# Fitting a nanobody to an acidic patch on a CoA-binding protein

How can a binder cover greasy side chains when negative charges lie all around them? Burying hydrocarbon is favorable, but carboxylates and exposed backbone need new polar partners once their water is displaced. This site on an archaeal CoA-binding domain-containing protein poses that problem across its helices and loop residues.

Target sequence: MVLEKLKEENTVIALIGASNDKQKYGNKIYCDLRSKGYNVVPINPKEKLIEGDKAYASIEEMESLPDIANFVVPPPVAMKITPHISELGIKHLWFQPGSESKELETWLKNTEGIKYLINSCIMVETR

Starting nanobody: QVQLQESGGGLVQPGGSLRLSCAASGFTLSSGIMSWVRQAPGEGREWVSDILLRSGLIFYADSVKGRFTIARDNVKNTLYLLMDSLKSDDTAVYYCARVELRSATSRELQYHWGQGTQVTVSS

Structure prediction before any mutation:
Amino acid sequence: MVLEKLKEENTVIALIGASNDKQKYGNKIYCDLRSKGYNVVPINPKEKLIEGDKAYASIEEMESLPDIANFVVPPPVAMKITPHISELGIKHLWFQPGSESKELETWLKNTEGIKYLINSCIMVETR
Amino acid sequence: QVQLQESGGGLVQPGGSLRLSCAASGFTLSSGIMSWVRQAPGEGREWVSDILLRSGLIFYADSVKGRFTIARDNVKNTLYLLMDSLKSDDTAVYYCARVELRSATSRELQYHWGQGTQVTVSS
């Protein structure tokens, strides 16, 4: 399960939709996970730094793939990215409230080997 | 040893068509992501199209949707880019690229690039 993977000591989380905008959940989630000591890597196609840390434009640009992909993006963006990173072998997917859709859920249910959470906030689950 | 070799570029009039080929060796077209990427003179690289080899899903940049078609031939181990309705803005060196895991147990990605083929669309 994705929650069990999150509890492993060396787990790397890629936060897709991390943001420098303090009004957005992408910023709040990033800062929260950092403050709790999680190994979180920010993904944002338009920023080279998120809260002063190196950001990657996409998961494909990371030196090493994450264990968990956490999505805080609009549903069309999540639907576009999810098949790409699944093709590369990422099997633990977490969609924040508002990032899921019926199309995405159908894809996830029909795709073998994917473990996923939808409509669940990582900040709440990591308290 | 993975190698990618592009061909099929050339000079074409606006509105014309070309088919680019990317001959692959050292792997089969069965998994990973393959891409067409282009670079116009004085510009950075611009993504054009992806194919997800395992799932068969295909994606295009907005600038080429409806005009370009990515395709593959597993028998010939070749990826294609079929370009229709070419515009002067399509003038670029076109590269074929592949991204995959470095090994079955690795989390590291490995990228392979071809040498490129020139497409020139002149009025």
């Amino acid at each position: 399960m994705v929650l069990e993977k999150l509890k492993e000591e060396n787990t790397v989380i890629a936060l897709i939709g991390a943001s420098n905008d303090k009004q957005k959940y992408g910023n709040k989630i990033y800062c929260d996970l950092r403050s709790k000591g999680y190994n979180v890597v920010p993904i944002n196609p338009k920023e080279k730094l998120i809260e002063g840390d190196k950001a990657y434009a996409s998961i494909e640009e990371m030196e090493s793939l994450p264990d968990i992909a956490n999505f805080v993006v609009p549903p069309p963006v999540a639907m576009k990215i999810t098949p790409h990173i699944s093709e590369l072998g990422i099997k633990h997917l977490w969609f924040q409230p508002g990032s899921e859709s019926k199309e995405l859920e159908t894809w996830l249910k029909n795709t073998e080997g994917i473990k996923y959470l939808i409509n669940s906030c990582i900040m709440v689950e990591t308290r | 040893q993975v190698q990618l070799q592009e061909s099929g570029g050339g000079l074409v009039q606006p509105g014309g068509s070309l088919r680019l080929s990317c001959a692959a060796s050292g792997f089969t077209l069965s998994s990973g992501i393959m891409s067409w990427v282009r670079q116009a003179p004085g510009e950075g690289r611009e993504w054009v199209s992806d194919i997800l080899l395992r799932s068969g899903l295909i994606f295009y940049a907005d600038s080429v949707k409806g005009r370009f078609t990515i395709a593959r031939d597993n028998v010939k181990n070749t990826l294609y880019l079929l370009m229709d309705s070419l515009k002067s803005d399509d003038t670029a060196v076109y590269y074929c690229a592949r991204v995959e895991l470095r090994s079955a147990t690795s989390r590291e990605l490995q990228y392979h690039w071809g040498q490129g083929t020139q497409v020139t669309v002149s009025s």

Every structure and every effect on binding here is computed, not measured, and reflects how a structure prediction model judges the interface. Residues are numbered sequentially along each chain, with no antibody scheme. Each candidate is made from, and compared with, the best design so far, called the reference.

## G32A

The binder's Gly32, in CDR1, makes a backbone hydrogen bond to target Glu87. Is there room for a methyl group?

The result is a large predicted loss, with no reliable placement of the nanobody. Glycine may allow a close approach or a backbone shape that alanine cannot match.

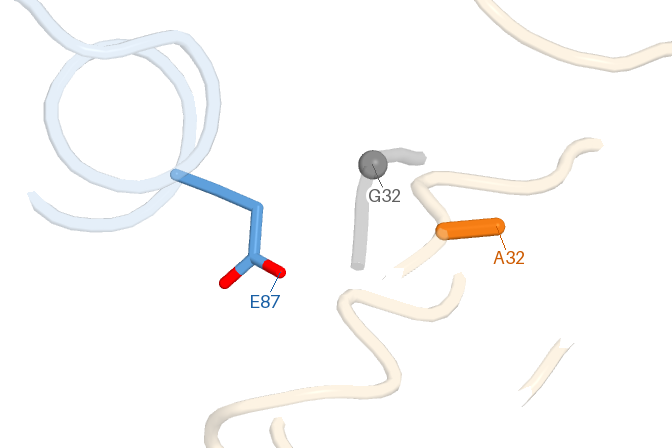
G32A is overlaid on the reference pose near target Glu87, with the old side chain in gray, the new in orange and target residues in blue. Throughout, dashed lines are the polar contacts of just the one model drawn; the text follows the consensus of the predictions, so the two can differ.

## G32N/R107L

The binder's Arg107, in CDR3, rests against target Ser64 and Leu65, pairs backbones with Leu65 and forms a salt bridge to Asp67, though the target's positive Lys5 is close. What if it becomes leucine while Gly32, the partner of target Glu87, becomes asparagine?

A large predicted loss follows, and the binding geometry is uncertain. Losing either glycine's flexibility or arginine's polar contacts could be responsible.

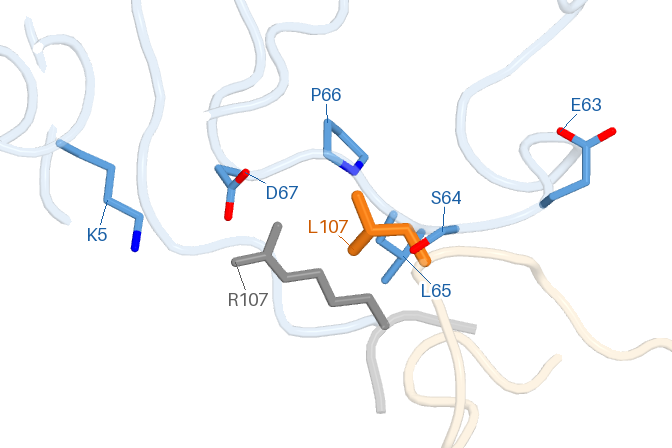
R107L is overlaid on the reference pose beside target Lys5 and Glu63 through Asp67.

## I33V

In CDR1, the binder's Ile33 nestles against target His84, Glu87 and Leu88. Can valine, one carbon smaller, do the same job?

This small trim brings a large predicted loss and no dependable pose. Isoleucine's extra reach probably helps fill the space between these residues.

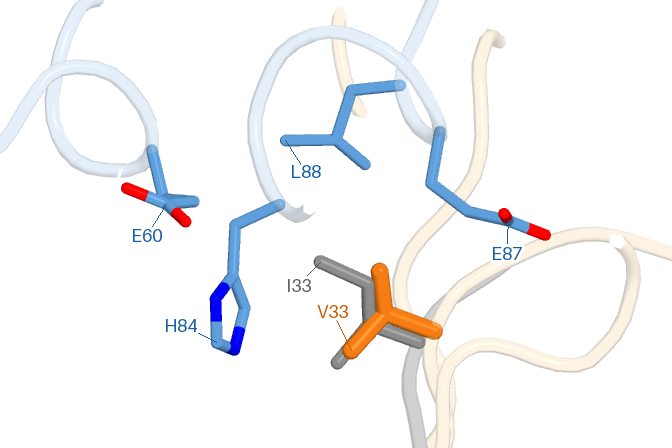
I33V is shown with target Glu60, His84, Glu87 and Leu88.

## R107N

What happens when the binder's Arg107, lying along target Ser64, Leu65 and Asp67, becomes a shorter, neutral residue that can still form hydrogen bonds?

The predicted loss is large, and the complex is poorly defined. This single edit suggests that polarity is not enough, and that arginine's length, charge or both matter.

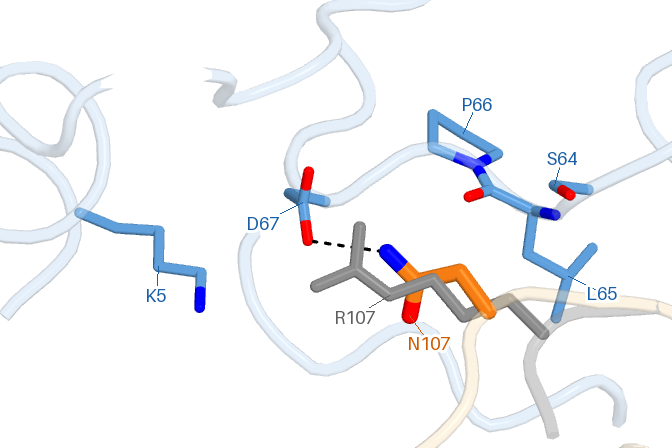
R107N appears beside target Lys5, Ser64, Leu65, Pro66 and Asp67.

## V99I/L101V

In the binder's CDR3, Val99 only grazes target Leu88, while Leu101 leans on target Leu65. What comes of enlarging the first and shrinking the second?

Together they give a large predicted gain, and the candidate becomes the reference. Ile99 reaches target Glu60, Val101 meets target Leu65 and Leu88, and the binder's Leu109 gains a backbone-to-backbone hydrogen bond with target Glu63. Redistributing bulk may seat the loop better, though neither edit can be credited alone.

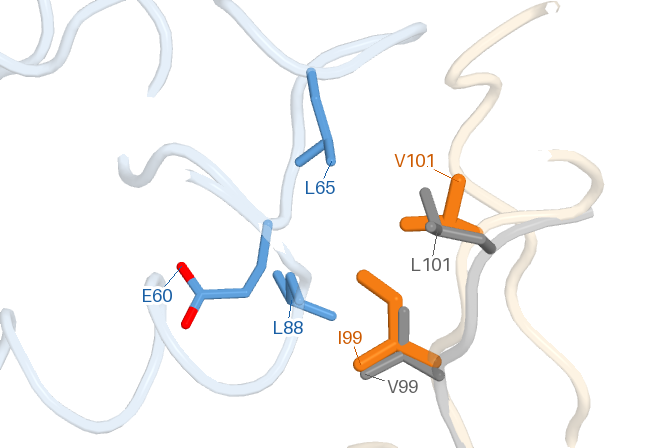
V99I and L101V are shown with target Glu60, Leu65 and Leu88.

## S31Y/D50L

The binder's Ser31, in CDR1, brushes target Glu87, and its Asp50, in CDR2, hydrogen-bonds to target His84. How do larger, greasier replacements fare?

They produce a large predicted loss, leaving no trustworthy pose. Leucine's side chain cannot hydrogen-bond to histidine, which is a plausible cause, but tyrosine's bulk may also contribute.

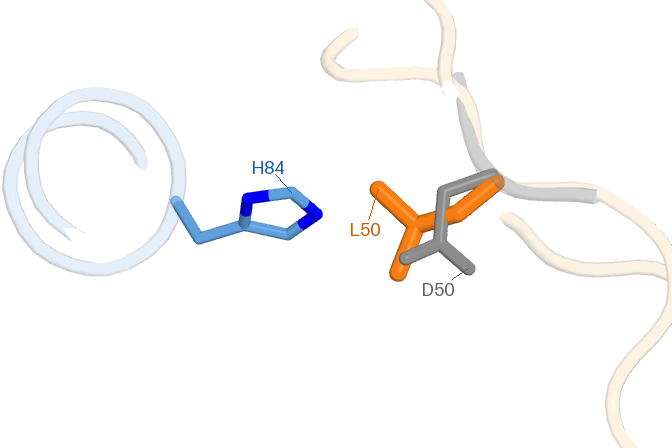
D50L is superimposed on the reference pose next to target His84.

## R102K

The binder's Arg102 sits in CDR3 without a consistent target contact. Does the choice of positive side chain matter here?

The prediction is essentially unchanged, so the reference keeps arginine. Lysine finds no lasting partner either, as might be expected when charge is preserved away from the contact surface.

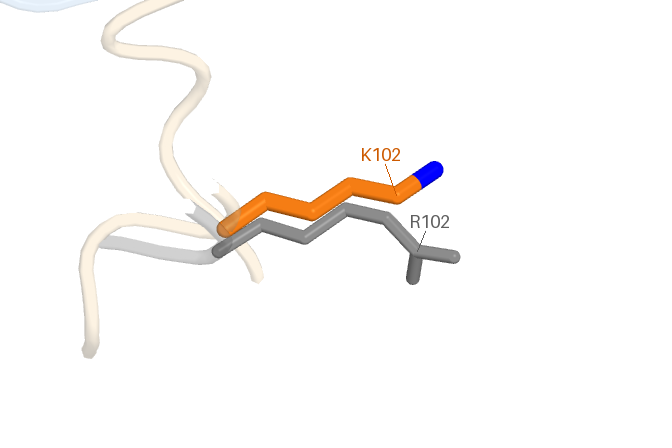
R102K is shown with no target residue near enough to draw.

## I99V/R107N

The binder's Ile99 lies against target Glu60, while its Arg107 now touches target Leu65 and hydrogen-bonds to the backbone of Leu65 and Pro66. What follows from restoring valine at 99 and placing asparagine at 107?

The candidate shows a large predicted loss and cannot be placed with confidence. That agrees with R107N alone, although the share due to I99V is unknown.

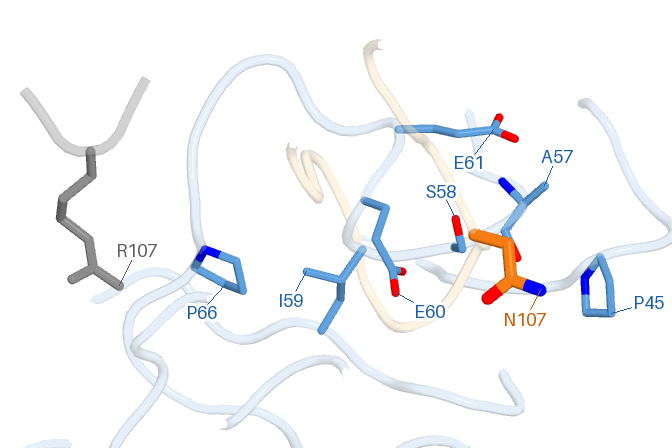
R107N is overlaid on the reference pose, with target Pro45, Ala57 through Glu61, and Pro66 drawn.

## S31D/L52Y

The binder's Leu52, in CDR2, fits against target Pro83, His84 and Glu87, the last of which its Ser31 only skims. What do an aromatic ring at 52 and an acid at 31 do?

The outcome is a large predicted loss, without a settled geometry. Tyrosine may be too bulky for this helical surface, but this candidate cannot separate the edits.

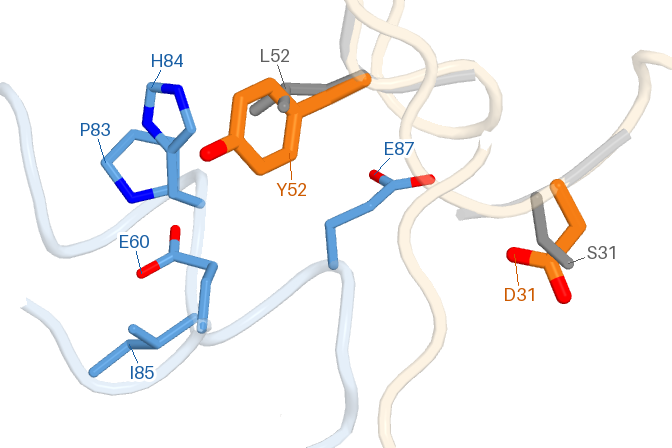
S31D and L52Y are laid over the reference pose with target Glu60, Pro83, His84, Ile85 and Glu87.

## E100R/Y111K

In CDR3, the binder's Glu100 has no regular target partner, and its Tyr111 rests on target Glu60. What if both become positive?

This yields a predicted gain, and both edits enter the reference. Lys111 forms a salt bridge with target Glu61, while Arg100 makes only glancing contact with target Leu88. The new ion pair and a better overall charge match to the acidic site are both possible reasons.

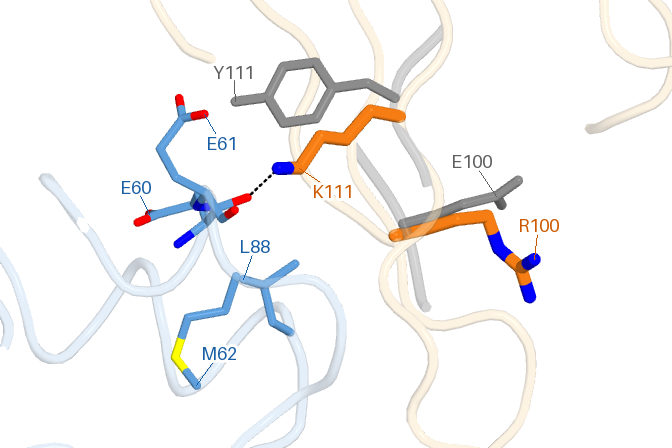
E100R and Y111K appear with target Glu60, Glu61, Met62 and Leu88.

## R54A/V101L

The binder's Arg54, in CDR2, makes a backbone hydrogen bond to target Glu87, and its Val101 touches target Leu65. What is the effect of shortening the first and returning the second to leucine?

A predicted loss results. Ala54 keeps the backbone bond and Leu101 still meets target Leu65, so the contacts do not explain it.

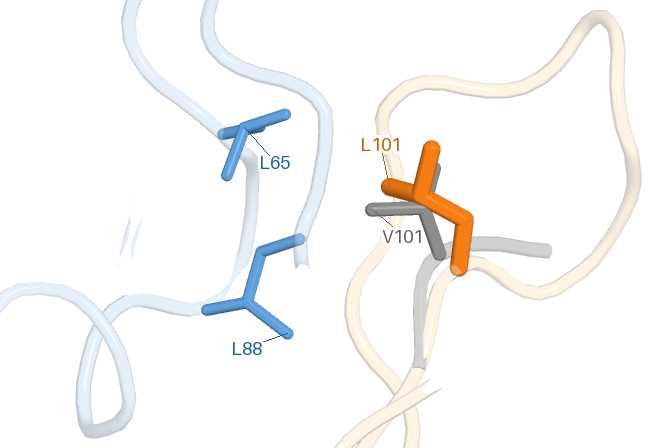
V101L is shown beside target Leu65 and Leu88.

## L52V

Could a smaller hydrophobic residue stand in for the binder's Leu52 against target Pro83, His84 and Glu87?

Valine causes a large predicted loss, and no convincing pose emerges. Being shorter and branched nearer the backbone, it probably cannot reproduce leucine's fit.

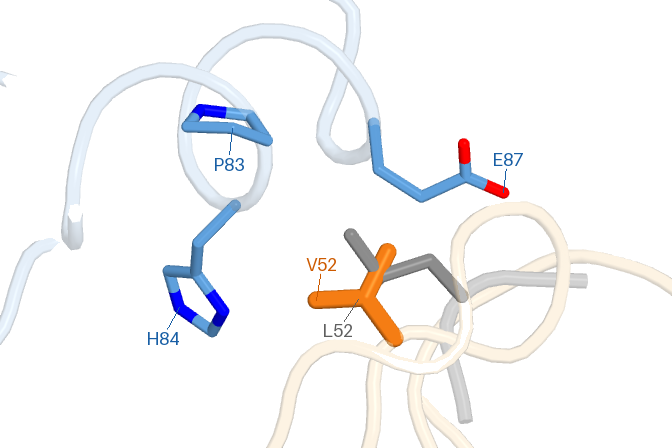
L52V is shown against target Pro83, His84 and Glu87.

## F59L/K111R

The binder's Phe59, in CDR2, lies against target His84, and its Lys111 pairs with target Glu61. How do edits fare that keep the first hydrophobic and the second positive?

The pair registers a predicted loss. Leu59 still touches target His84, while Arg111 rests on target Glu61 and trades the salt bridge for hydrogen bonds to the backbone of target Glu60, Glu61 and Met62. Those bonds may not repay the missing ion pair or aromatic ring.

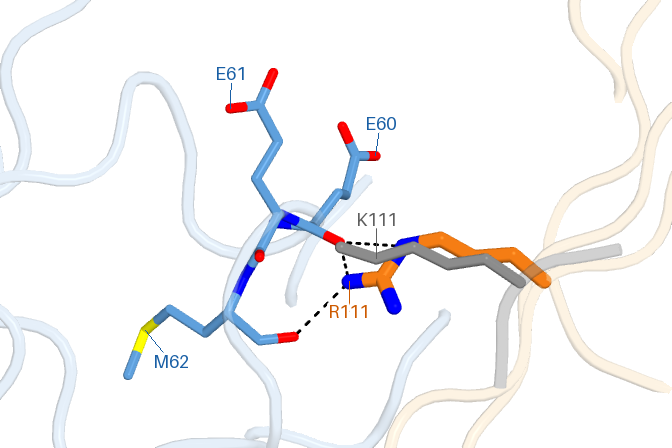
K111R appears with target Glu60, Glu61 and Met62.

## D50F/L52S

The binder's Asp50 hydrogen-bonds to target His84, and its Leu52 covers target Pro83, His84 and Glu87. What if the polar position turns greasy and the greasy one polar?

The swap ends in a large predicted loss and an unresolved binding mode. It likely sacrifices a hydrogen bond and close packing at once.

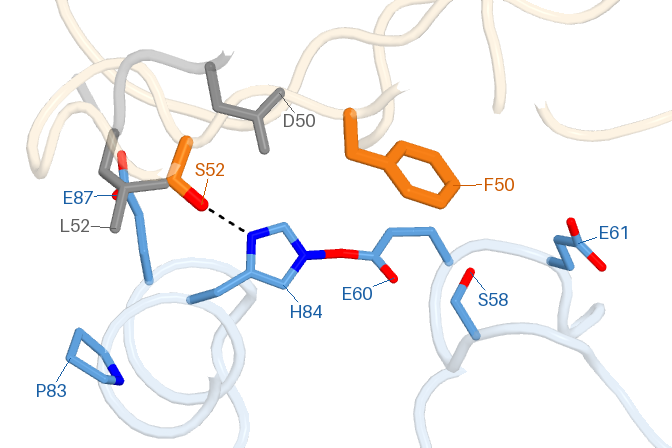
D50F and L52S are shown with target Ser58, Glu60, Glu61, Pro83, His84 and Glu87.

## F59S/I99K

The binder's Phe59 contacts target His84, and its Ile99 contacts target Glu60. What happens with serine at 59 and a lysine facing the acid?

There is a large predicted loss, even though Lys99 forms a salt bridge to target Glu60. Ser59 has no stable contact, the binder's Arg107 loses hydrogen bonds to the backbone of target Leu65 and Pro66, and its Leu109 leaves target Met62. The binder's Val101 gains a backbone bond with target Leu88 and touches target Gly89. CDR3 seems to shift, and either that or the missing ring could outweigh the new contacts.

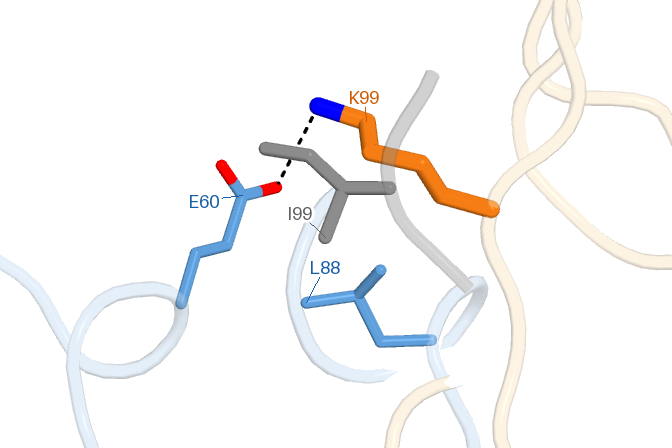
I99K is shown with target Glu60 and Leu88.

## F59S/K111Y

Suppose the binder's Phe59, on target His84, becomes serine while its Lys111, paired with target Glu61, returns to tyrosine. How does this combination compare?

The predicted loss is large, with no credible pose. Both F59S candidates fare poorly, which hints that the ring matters, but each carries a second edit.

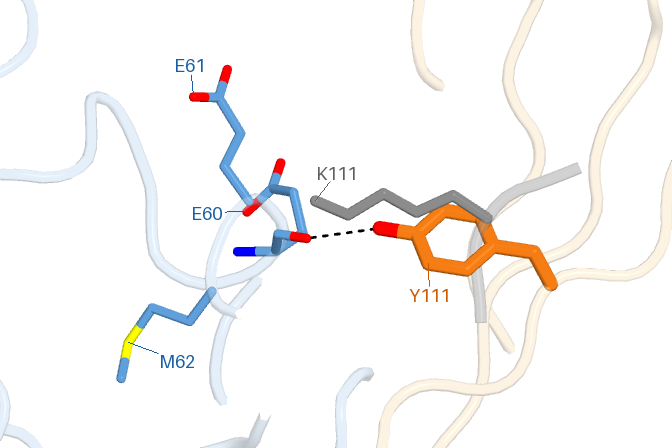
K111Y appears beside target Glu60, Glu61 and Met62.

## S31D

The binder's Ser31 makes only faint contact with target Glu87. What does aspartate do here on its own?

It delivers a predicted gain and joins the reference. Asp31 has no persistent target contact, the binder's Gly32 loses its bond to target Glu87, and its Leu109 leaves target Leu88, so the contacts offer no explanation. The result does cast suspicion on L52Y in the earlier pairing, although the reference has changed since.

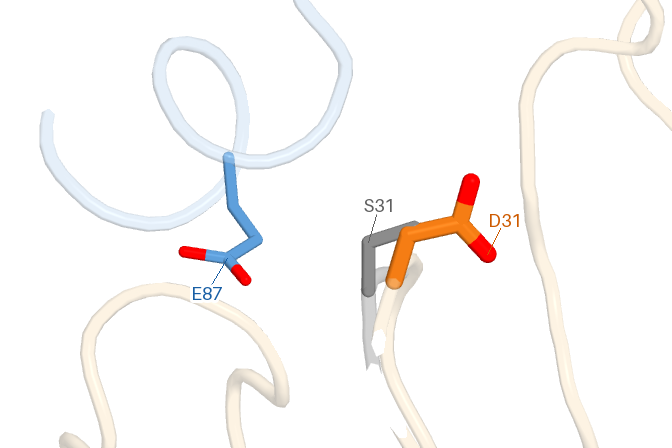
S31D is shown near target Glu87.

## S31D/V99I/E100R/L101V/Y111K

These edits together make the best design of the run, with a confidently modelled interface and a large predicted gain over the start.

Final nanobody: QVQLQESGGGLVQPGGSLRLSCAASGFTLSDGIMSWVRQAPGEGREWVSDILLRSGLIFYADSVKGRFTIARDNVKNTLYLLMDSLKSDDTAVYYCARIRVRSATSRELQKHWGQGTQVTVSS

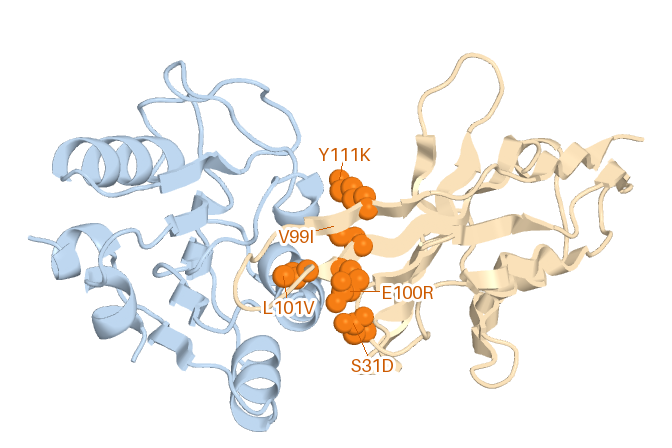
The final complex shows the target in pale blue and the binder in pale orange, with side chains that differ from the start as orange spheres.

So what does this target want? Around its Pro83, His84, Glu87 and Leu88, the predictions favor closely fitted hydrophobic side chains on the binder: Ile33, Leu52 and probably the aromatic Phe59. Polar partners complete the fit, with the binder's Asp50 bonding to target His84 and the backbone of binder residues 53 to 55 holding target Glu87.

From target Glu60 to Asp67, the predictions favor a CDR3 that combines Ile99 with Val101, pairs backbones through Arg107 and Leu109, and offers long positive side chains. The binder's Arg107 reaches target Asp67, and its Lys111, introduced with Arg100, reaches target Glu61. Aspartate is also favored at binder position 31, for unclear reasons.

The predictions argue against enlarging the binder's Gly32, trimming its Ile33 or Leu52 to valine, or replacing its Arg107 with a shorter neutral residue. Less directly, paired edits warn against hydrophobic residues at binder position 50, removing the ring at 59, and adding a salt bridge at the expense of existing backbone contacts.